User: I have a nanobody design and its target, a GIY-YIG nuclease family protein from the PVC group.

Target: MARVSLSESISASDPRPAAYALLSASRQYIYKGACRNLKERLRDHQAGRCPKTRHRRPLELLHFEYCRDYSEALKMETFLKSGQGRKMLKSLLSE

Starting nanobody: EVQLVESGGGLVQAGDSLRLSCTASGRDLIILRAAWFRQAPGKEREFVSVIRLVLGSTDYADSVRGRFSISADSAKNTVYLQMNSLKPEDTAVYYCAVAQRSSGELRLKPSEVSHWGQGTQVTVSS

In silico complex, binder last:
């Protein structure tokens, strides 16, 4: 499955609540987050406005799930940060 | 590899209830969404219901909303479809489906399914 740039992901994304994972170019760092507006949040990461990912750019969108509201996004983020979530995210890298 | 085993189908009369089960097995199994689809004779396979296993969020096709209920038992790796107030129009082969990847949306499309069950026949007579 082909990977897409963060710019392409931003263009294709909706301004909806979501949980997401970003992959660094080195492929050794996966950032997990939740947001109220995925499109805006991805733009923040691309622009270097997010301190935790600023120095790991360029980034790719590895995974995302739109949620009904921010509360659901936070619960999904907790899963992505768990051992099972990390295992799932890493399995996406072997493709 | 993931294997899905469905059970619970059968012949019932209009107004009856059935509960379908789908048990998933396989090593290192992380499933994000599980769903039921159905296919009536001469028709395309259509979405019935989905559950996002982490959150428990659900969605239903309009034709079954209020009558069918999807649930999961993570300890048993099993997803259920409770079908109440069955109608002859519900007659179909019912397929369990799982997705290990997300497209962002809750509702699964057939093209997003990672693994299909073999199906179980549900027949509802008048």
């Amino acid at each position: 499955m082909a990977r897409v740039s963060l710019s392409e992901s931003i263009s294709a994304s909706d301004p909806r609540p979501a949980a997401y994972a970003l992959l660094s170019a080195s492929r050794q760092y996966i950032y997990k987050g939740a947001c109220r507006n995925l499109k805006e949040r991805l733009r923040d990461h691309q622009a270097g406005r997010c301190p935790k990912t600023r120095h790991r750019r360029p980034l790719e969108l590895l995974h995302f799930e739109y949620c009904r509201d921010y509360s659901e996004a936070l619960k999904m983020e907790t899963f992505l940060k768990s051992g099972q979530g990390r295992k799932m995210l890493k399995s996406l890298l072997s493709e | 590899e993931v294997q899905l085993v469905e059970s619970g189908g059968g012949l019932v009369q209009a107004g009856d209830s059935l509960r379908l089960s789908c048990t998933a097995s396989g090593r290192d199994l992380i499933i994000l969404r599980a769903a039921w689809f159905r296919q009536a004779p001469g028709k395309e396979r259509e979405f019935v219901s989905v559950i996002r296993l982490v959150l428990g969020s659900t969605d239903y096709a309009d034709s079954v909303r209020g009558r069918f209920s999807i649930s999961a038992d993570s300890a048993k790796n099993t997803v259920y479809l409770q079908m109440n107030s069955l109608k002859p129009e519900d007659t179909a082969v019912y397929y369990c489906a799982v997705a290990q990847r997300s497209s962002g949306e809750l509702r699964l499309k057939p093209s997003e399914v990672s693994h299909w069950g073999q199906g179980t026949q549900v027949t509802v007579s008048s």

How does the design sit?

Expert: None of these binders has been made or assayed, so structures and binding effects alike are predictions. Numbering is sequential along each chain, not by an antibody scheme.

The nanobody covers a helical face and a neighboring strand. In CDR1, Asp28 pairs with target Lys87, while Ile30 and Leu32 cover target Phe79, Lys87 and Met88 between them. In CDR2, Val54 and Leu55 lie around target Met76, and Arg52 reaches target Glu65 and Tyr66. CDR3 runs from target Leu92 to the strand at Phe64 to Tyr66, and its Glu105 pairs with target Arg16.

User: Each round edits the template, the best nanobody so far. What do R52L and R101W do to the starting design?

Expert: Arg52 forms a salt bridge with target Glu65, hydrogen-bonds to the Tyr66 backbone and touches Met76. Arg101 rests on target Leu92 and pairs with Glu95. With both swaps, predicted binding is greatly reduced, and no reliable placement emerges. Losing two positive charges that face acidic partners may be why, though neither swap is isolated.

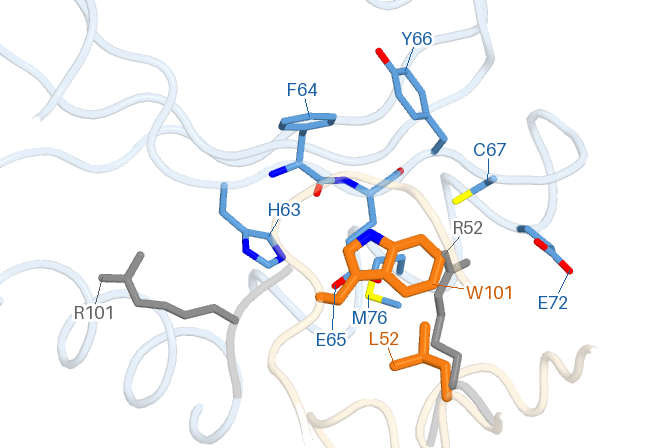
R52L and R101W, laid onto the earlier pose near target Glu65, Tyr66 and Met76, with old side chains gray, new ones orange and target residues blue. Only one of the repeated predictions is pictured each time, with dashes for its possible hydrogen bonds; some don't hold up in repeat predictions, and the text doesn't count them.

User: What about I30W with R101I?

Expert: Ile30 lies against target Lys87 and Met88, and Arg101 against Leu92 and Glu95. Predicted affinity falls. Trp30 meets target Phe79, Gln84 and Met88, but Ile101 finds no lasting partner. The added aromatic surface may not make up for the arginine's reach and charge.

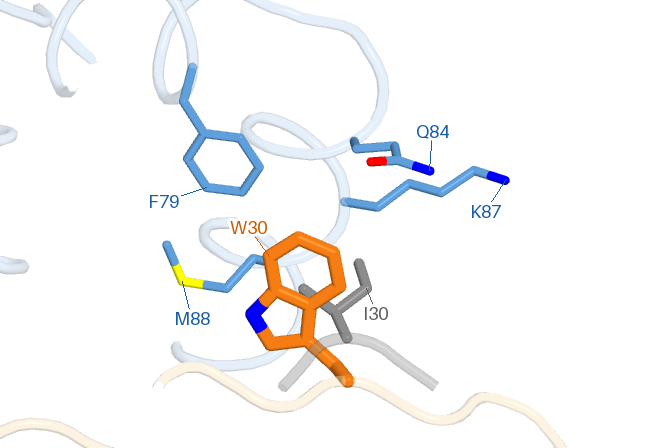
I30W beside target Phe79, Gln84, Lys87 and Met88.

User: And L55Y with S102K?

Expert: Leu55 nestles among target Glu72, Lys75 and Met76. Ser102 hydrogen-bonds to the target's Phe64 backbone and touches Glu65. The result is a large predicted loss, with no dependable docking. Both replacements are bigger, so crowding at either site is plausible.

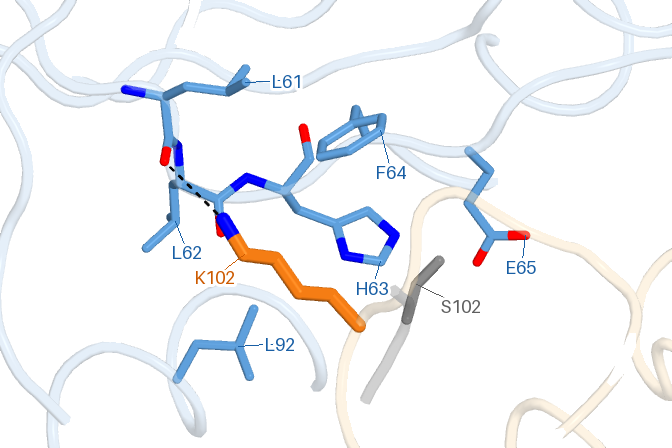
S102K near target His63, Phe64 and Glu65.

User: How do I30L and R101M fare?

Expert: These again replace Ile30, on target Lys87 and Met88, and Arg101, on Leu92 and Glu95. Predicted affinity is much lower. Leu30 only grazes target Phe79, and Met101 moves to His63 and Glu65. The binder also loses Asp28's packing against Lys87 and Ser102's bond to Phe64, suggesting that two loops are unsettled.

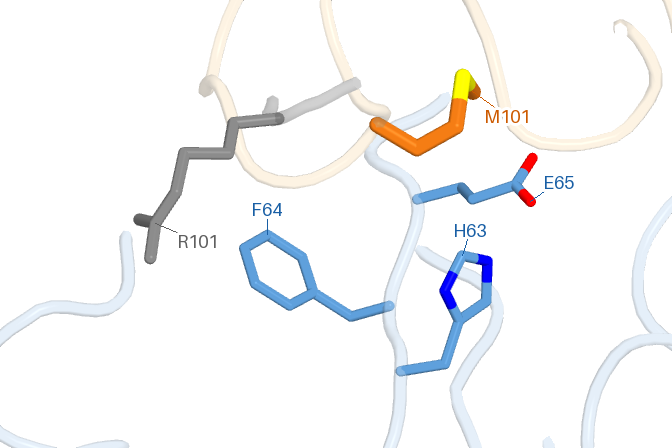
R101M near target His63, Phe64 and Glu65, with the old binder laid onto the new pose.

User: What happens with S102D and E105D?

Expert: Ser102 bonds to the target's Phe64 backbone. Glu105 pairs with target Arg16 and leans on Tyr66, close to the like-charged Asp14. Predicted binding drops sharply, and the complex has no trustworthy arrangement. Asp102 might repel target Glu65, or the shorter Asp105 might miss Arg16.

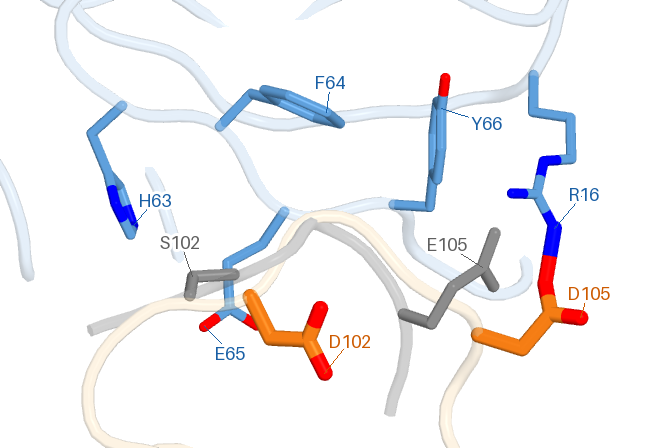
S102D and E105D near target Arg16, Phe64, Glu65 and Tyr66.

User: What does V54Q do alone?

Expert: Val54 touches target Met76 and Phe79. Predicted binding is improved, and this variant becomes the template. Gln54 keeps only the Phe79 contact, and binder Ser102 loses its bond to Phe64, so the contacts don't explain the gain. The position evidently can take a longer, polar side chain.

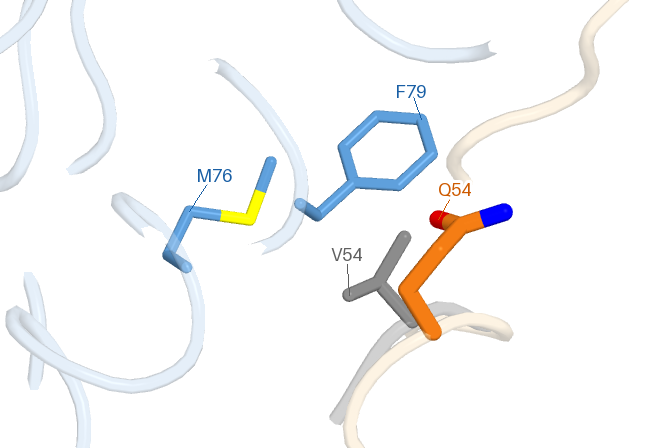
V54Q beside target Met76 and Phe79.

User: On that template, what about L32I with S102M?

Expert: Leu32 sits on target Phe79 and Met88, while Ser102 now just brushes His63, Phe64 and Glu65. Predicted affinity falls steeply. Ile32 keeps both partners, and Met102 lies against target His63 and Glu65, with a backbone hydrogen bond to His63. Nothing there accounts for the loss, although altered branching or added bulk could strain the loops.

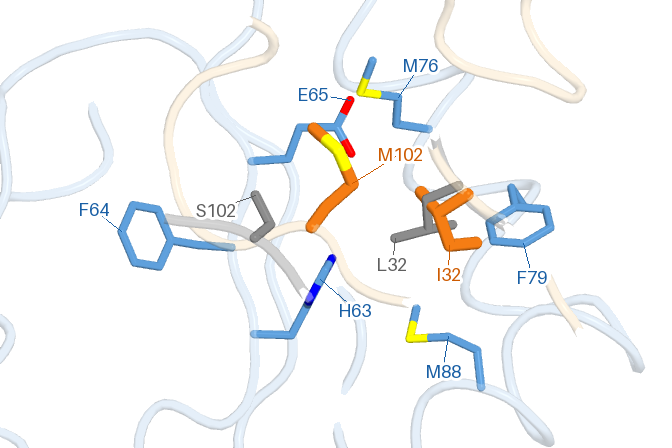
L32I and S102M with target His63, Glu65, Phe79 and Met88.

User: And two tyrosines, Q100Y and S102Y?

Expert: Gln100 skims target Met88, and Ser102 skims the strand from His63 to Glu65. The pair brings a large predicted loss and no convincing bound position. CDR3 may lack room for one or both rings.

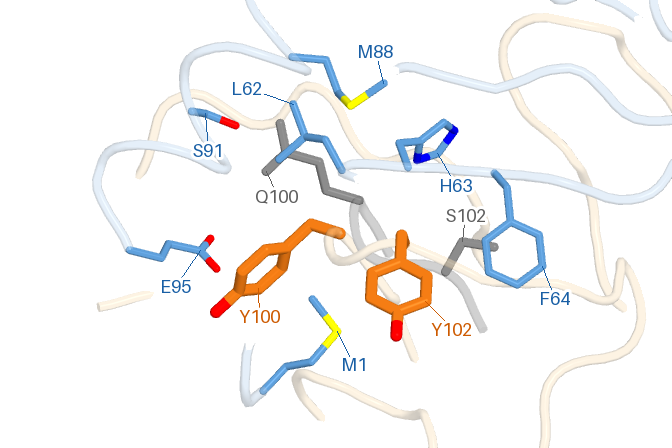
Q100Y and S102Y near target His63, Phe64, Met88 and Ser91.

User: How about L55M with G104K?

Expert: Leu55 contacts target Glu72, Lys75 and Met76, and Gly104 makes a backbone-to-backbone hydrogen bond with target Tyr66. Predicted binding is far weaker, and the placement becomes uncertain. Glycine may be what lets the loop approach the strand so closely, but the methionine could also contribute.

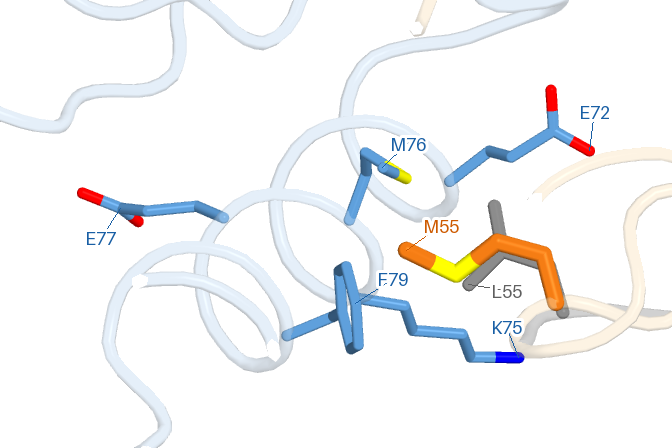
L55M, laid onto the earlier pose beside target Glu72, Lys75 and Met76.

User: What does Q100D do by itself?

Expert: Gln100 has only its glancing contact with target Met88. Predicted affinity is far lower, with no reliable docking. So light a contact doesn't explain it; the swap may affect the shape of CDR3 in this sequence.

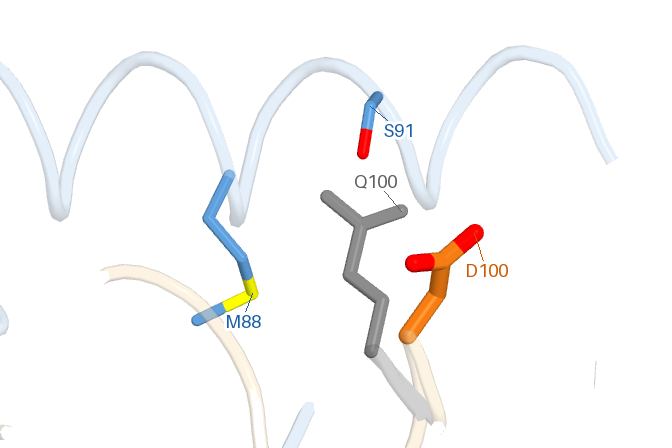
Q100D, laid onto the earlier pose near target Met88 and Ser91.

User: What about I30V and S57T?

Expert: In this template, Ile30 touches target Gln84, Lys87 and Met88, and Ser57 hydrogen-bonds to target Glu72. Predicted affinity rises, so both swaps join Gln54 in the template. Val30 keeps Lys87 and Met88, and Thr57 keeps the Glu72 bond. Each preserves its residue's chemistry and may refine the fit, but neither can be credited alone.

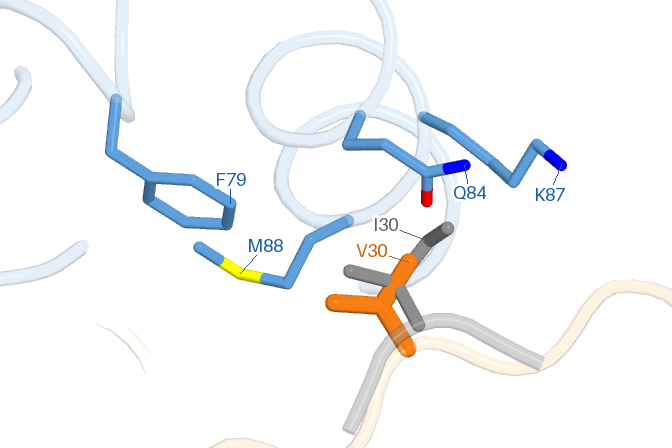
I30V among target Phe79, Gln84, Lys87 and Met88.

User: What if L55Y is the only swap?

Expert: Leu55 still sits among target Glu72, Lys75 and Met76. Predicted binding is heavily reduced. The nanobody shifts, with Tyr55 hydrogen-bonding to target His63 and touching Glu65, Met76 and Phe79. Binder Arg52 gains packing against Glu65, but Asp28 and Val30 let go of target Lys87, and binder Arg33 loses a salt bridge to Glu65. The ring probably doesn't fit leucine's site and displaces the binder.

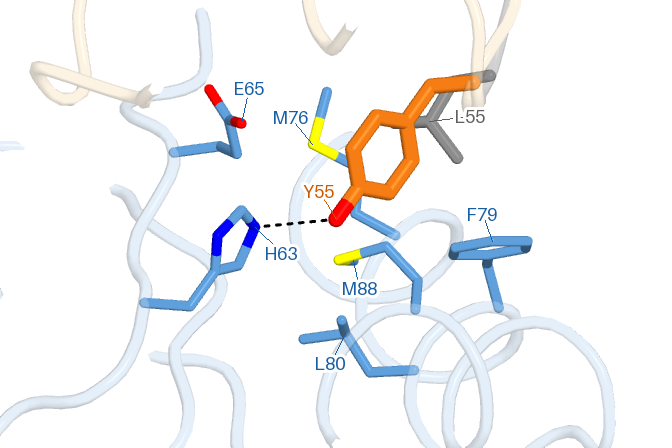
L55Y near target His63, Glu65, Met76 and Phe79, with the old binder laid onto the new pose.

User: And Q100D together with V113A?

Expert: Gln100 grazes target Met88, and Val113 has no regular target partner. There is a large predicted loss. Neither new residue holds a target contact. Binder Ser102 regains its bond to Phe64, while Arg33 loses its bridge to Glu65. Any effect is probably indirect, through loop shape.

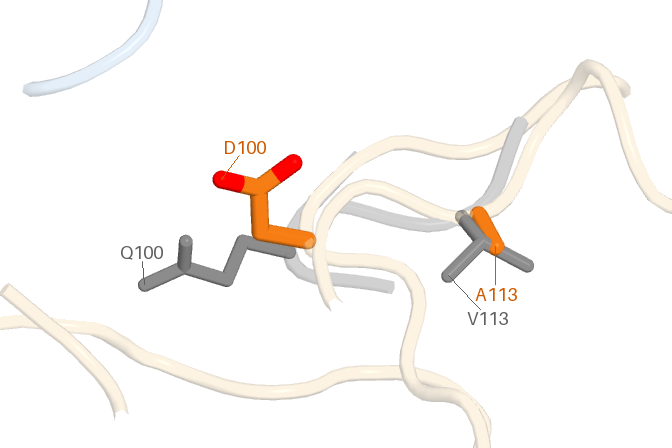
Q100D and V113A, with no target residue close enough to be drawn.

User: What does L32A do?

Expert: Leu32 covers target Phe79 and Met88. Predicted affinity falls a long way, and no dependable complex forms in the model. Alanine is probably too short to cover this hydrophobic patch.

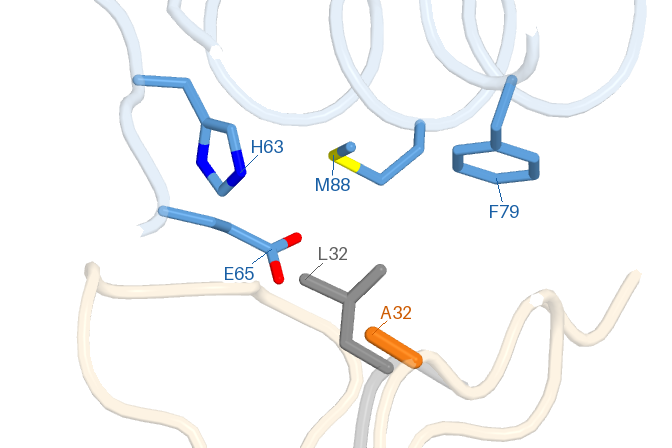
L32A near target Phe79 and Met88.

User: And R33A next door?

Expert: Arg33 forms a salt bridge with target Glu65. Predicted binding is greatly reduced, leaving the binder without a clear placement. Alanine removes both the charge and the long side chain, and either could matter.

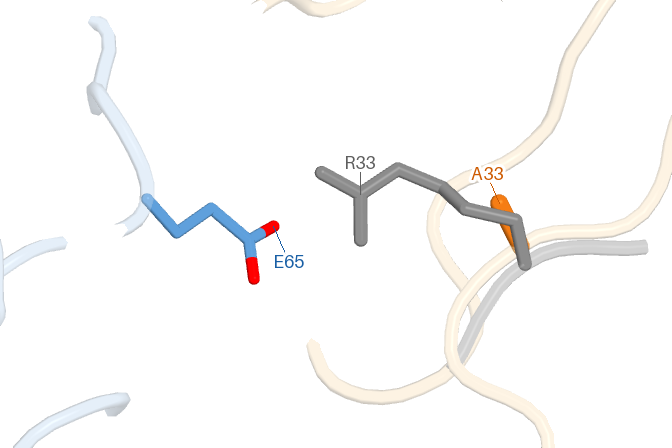
R33A near target Glu65.

User: How does R33W compare?

Expert: It replaces the same arginine, paired with target Glu65, and predicted affinity is again much lower than the template's. Trp33 lies against Glu65, and binder Gln100 gains a hydrogen bond to target Ser91. However, binder Arg52 loses a salt bridge to Glu72, Leu55 leaves Lys75, and Arg101 no longer rests against Glu95. Bulk apparently cannot stand in for arginine.

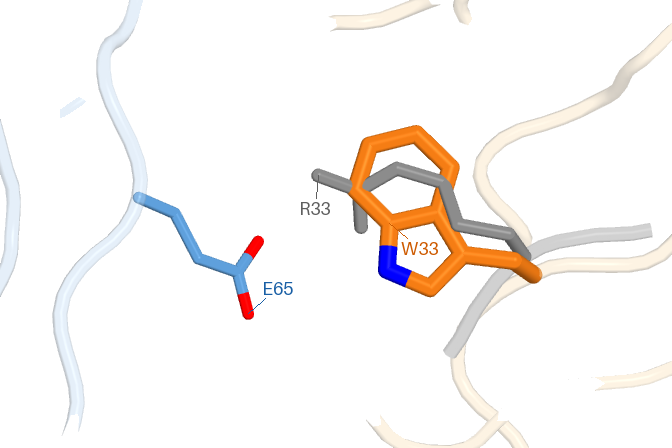
R33W beside target Glu65.

User: What about L55M alone?

Expert: Leu55 touches target Glu72, Lys75 and Met76. This is a predicted loss, though milder than with tyrosine. Met55 keeps Lys75 and Met76 but misses Glu72, suggesting that leucine's branched shape fills the site better.

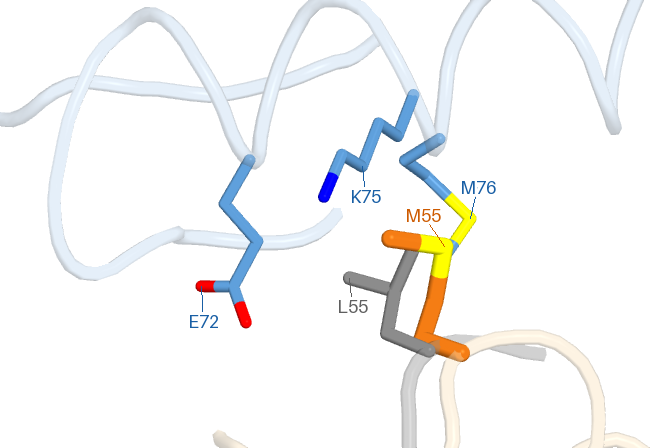
L55M beside target Glu72, Lys75 and Met76.

User: What happens with L29S and Q100D?

Expert: Leu29 has no lasting target contact, and Gln100 brushes target Met88. The pair gives a predicted gain and becomes the template. Ser29 stays off the target, and Asp100 still only brushes Met88. Binder Arg101 gains a hydrogen bond to target Ser91 but stops resting against Glu95, Ser102 settles against Glu65, and Arg33 loses its bridge to Glu65.

Since Q100D accompanies losses in its other rounds, its effect seems to depend on context. The loops may settle differently with Ser29, but L29S is never tried alone.

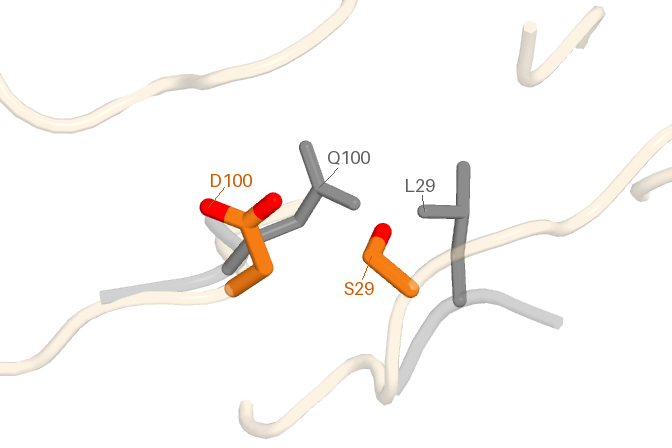
L29S and Q100D, with no target residue close enough to be drawn.

User: Which design is best overall?

Expert: The one carrying L29S, I30V, V54Q, S57T and Q100D. Its predicted affinity is much higher than the starting design's, and its interface is modelled with confidence.

Final nanobody: EVQLVESGGGLVQAGDSLRLSCTASGRDSVILRAAWFRQAPGKEREFVSVIRLQLGTTDYADSVRGRFSISADSAKNTVYLQMNSLKPEDTAVYYCAVADRSSGELRLKPSEVSHWGQGTQVTVSS

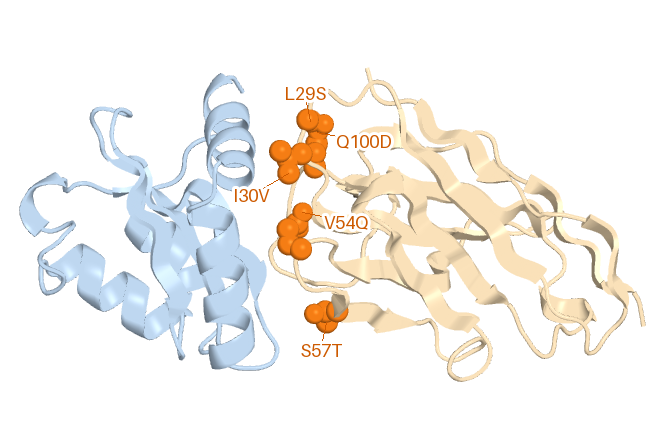
The final complex, with the target pale blue, the binder pale orange and side chains that differ from the start as orange spheres.

User: So what does this target want from a binder?

Expert: The predictions favor closely fitted aliphatic side chains on the helical face: binder Val30 and Leu32 over target Phe79 and Met88, and Leu55 among Glu72, Lys75 and Met76. Nearby, they favor polar Gln54 against target Phe79 and a hydroxyl at binder position 57 for Glu72.

Along the target strand, they favor binder Arg52 for Glu65 and the Tyr66 backbone, with small Ser102 and Gly104 bonding to the backbone of Phe64 and Tyr66. At the flanks, binder Asp28 meets target Lys87, Arg101 reaches Ser91 and Leu92, and Glu105 pairs with Arg16. Support for keeping binder positions 52, 101, 102, 104 and 105 comes only from paired swaps. Arg33 is worth keeping too, although its salt bridge is absent from the final model.

The predictions argue against shrinking Leu32, replacing Leu55 with tyrosine or methionine, exchanging the interface arginines for hydrophobic residues, and adding bulk where CDR3 meets the strand. They favor Asp100 only in the company of Ser29.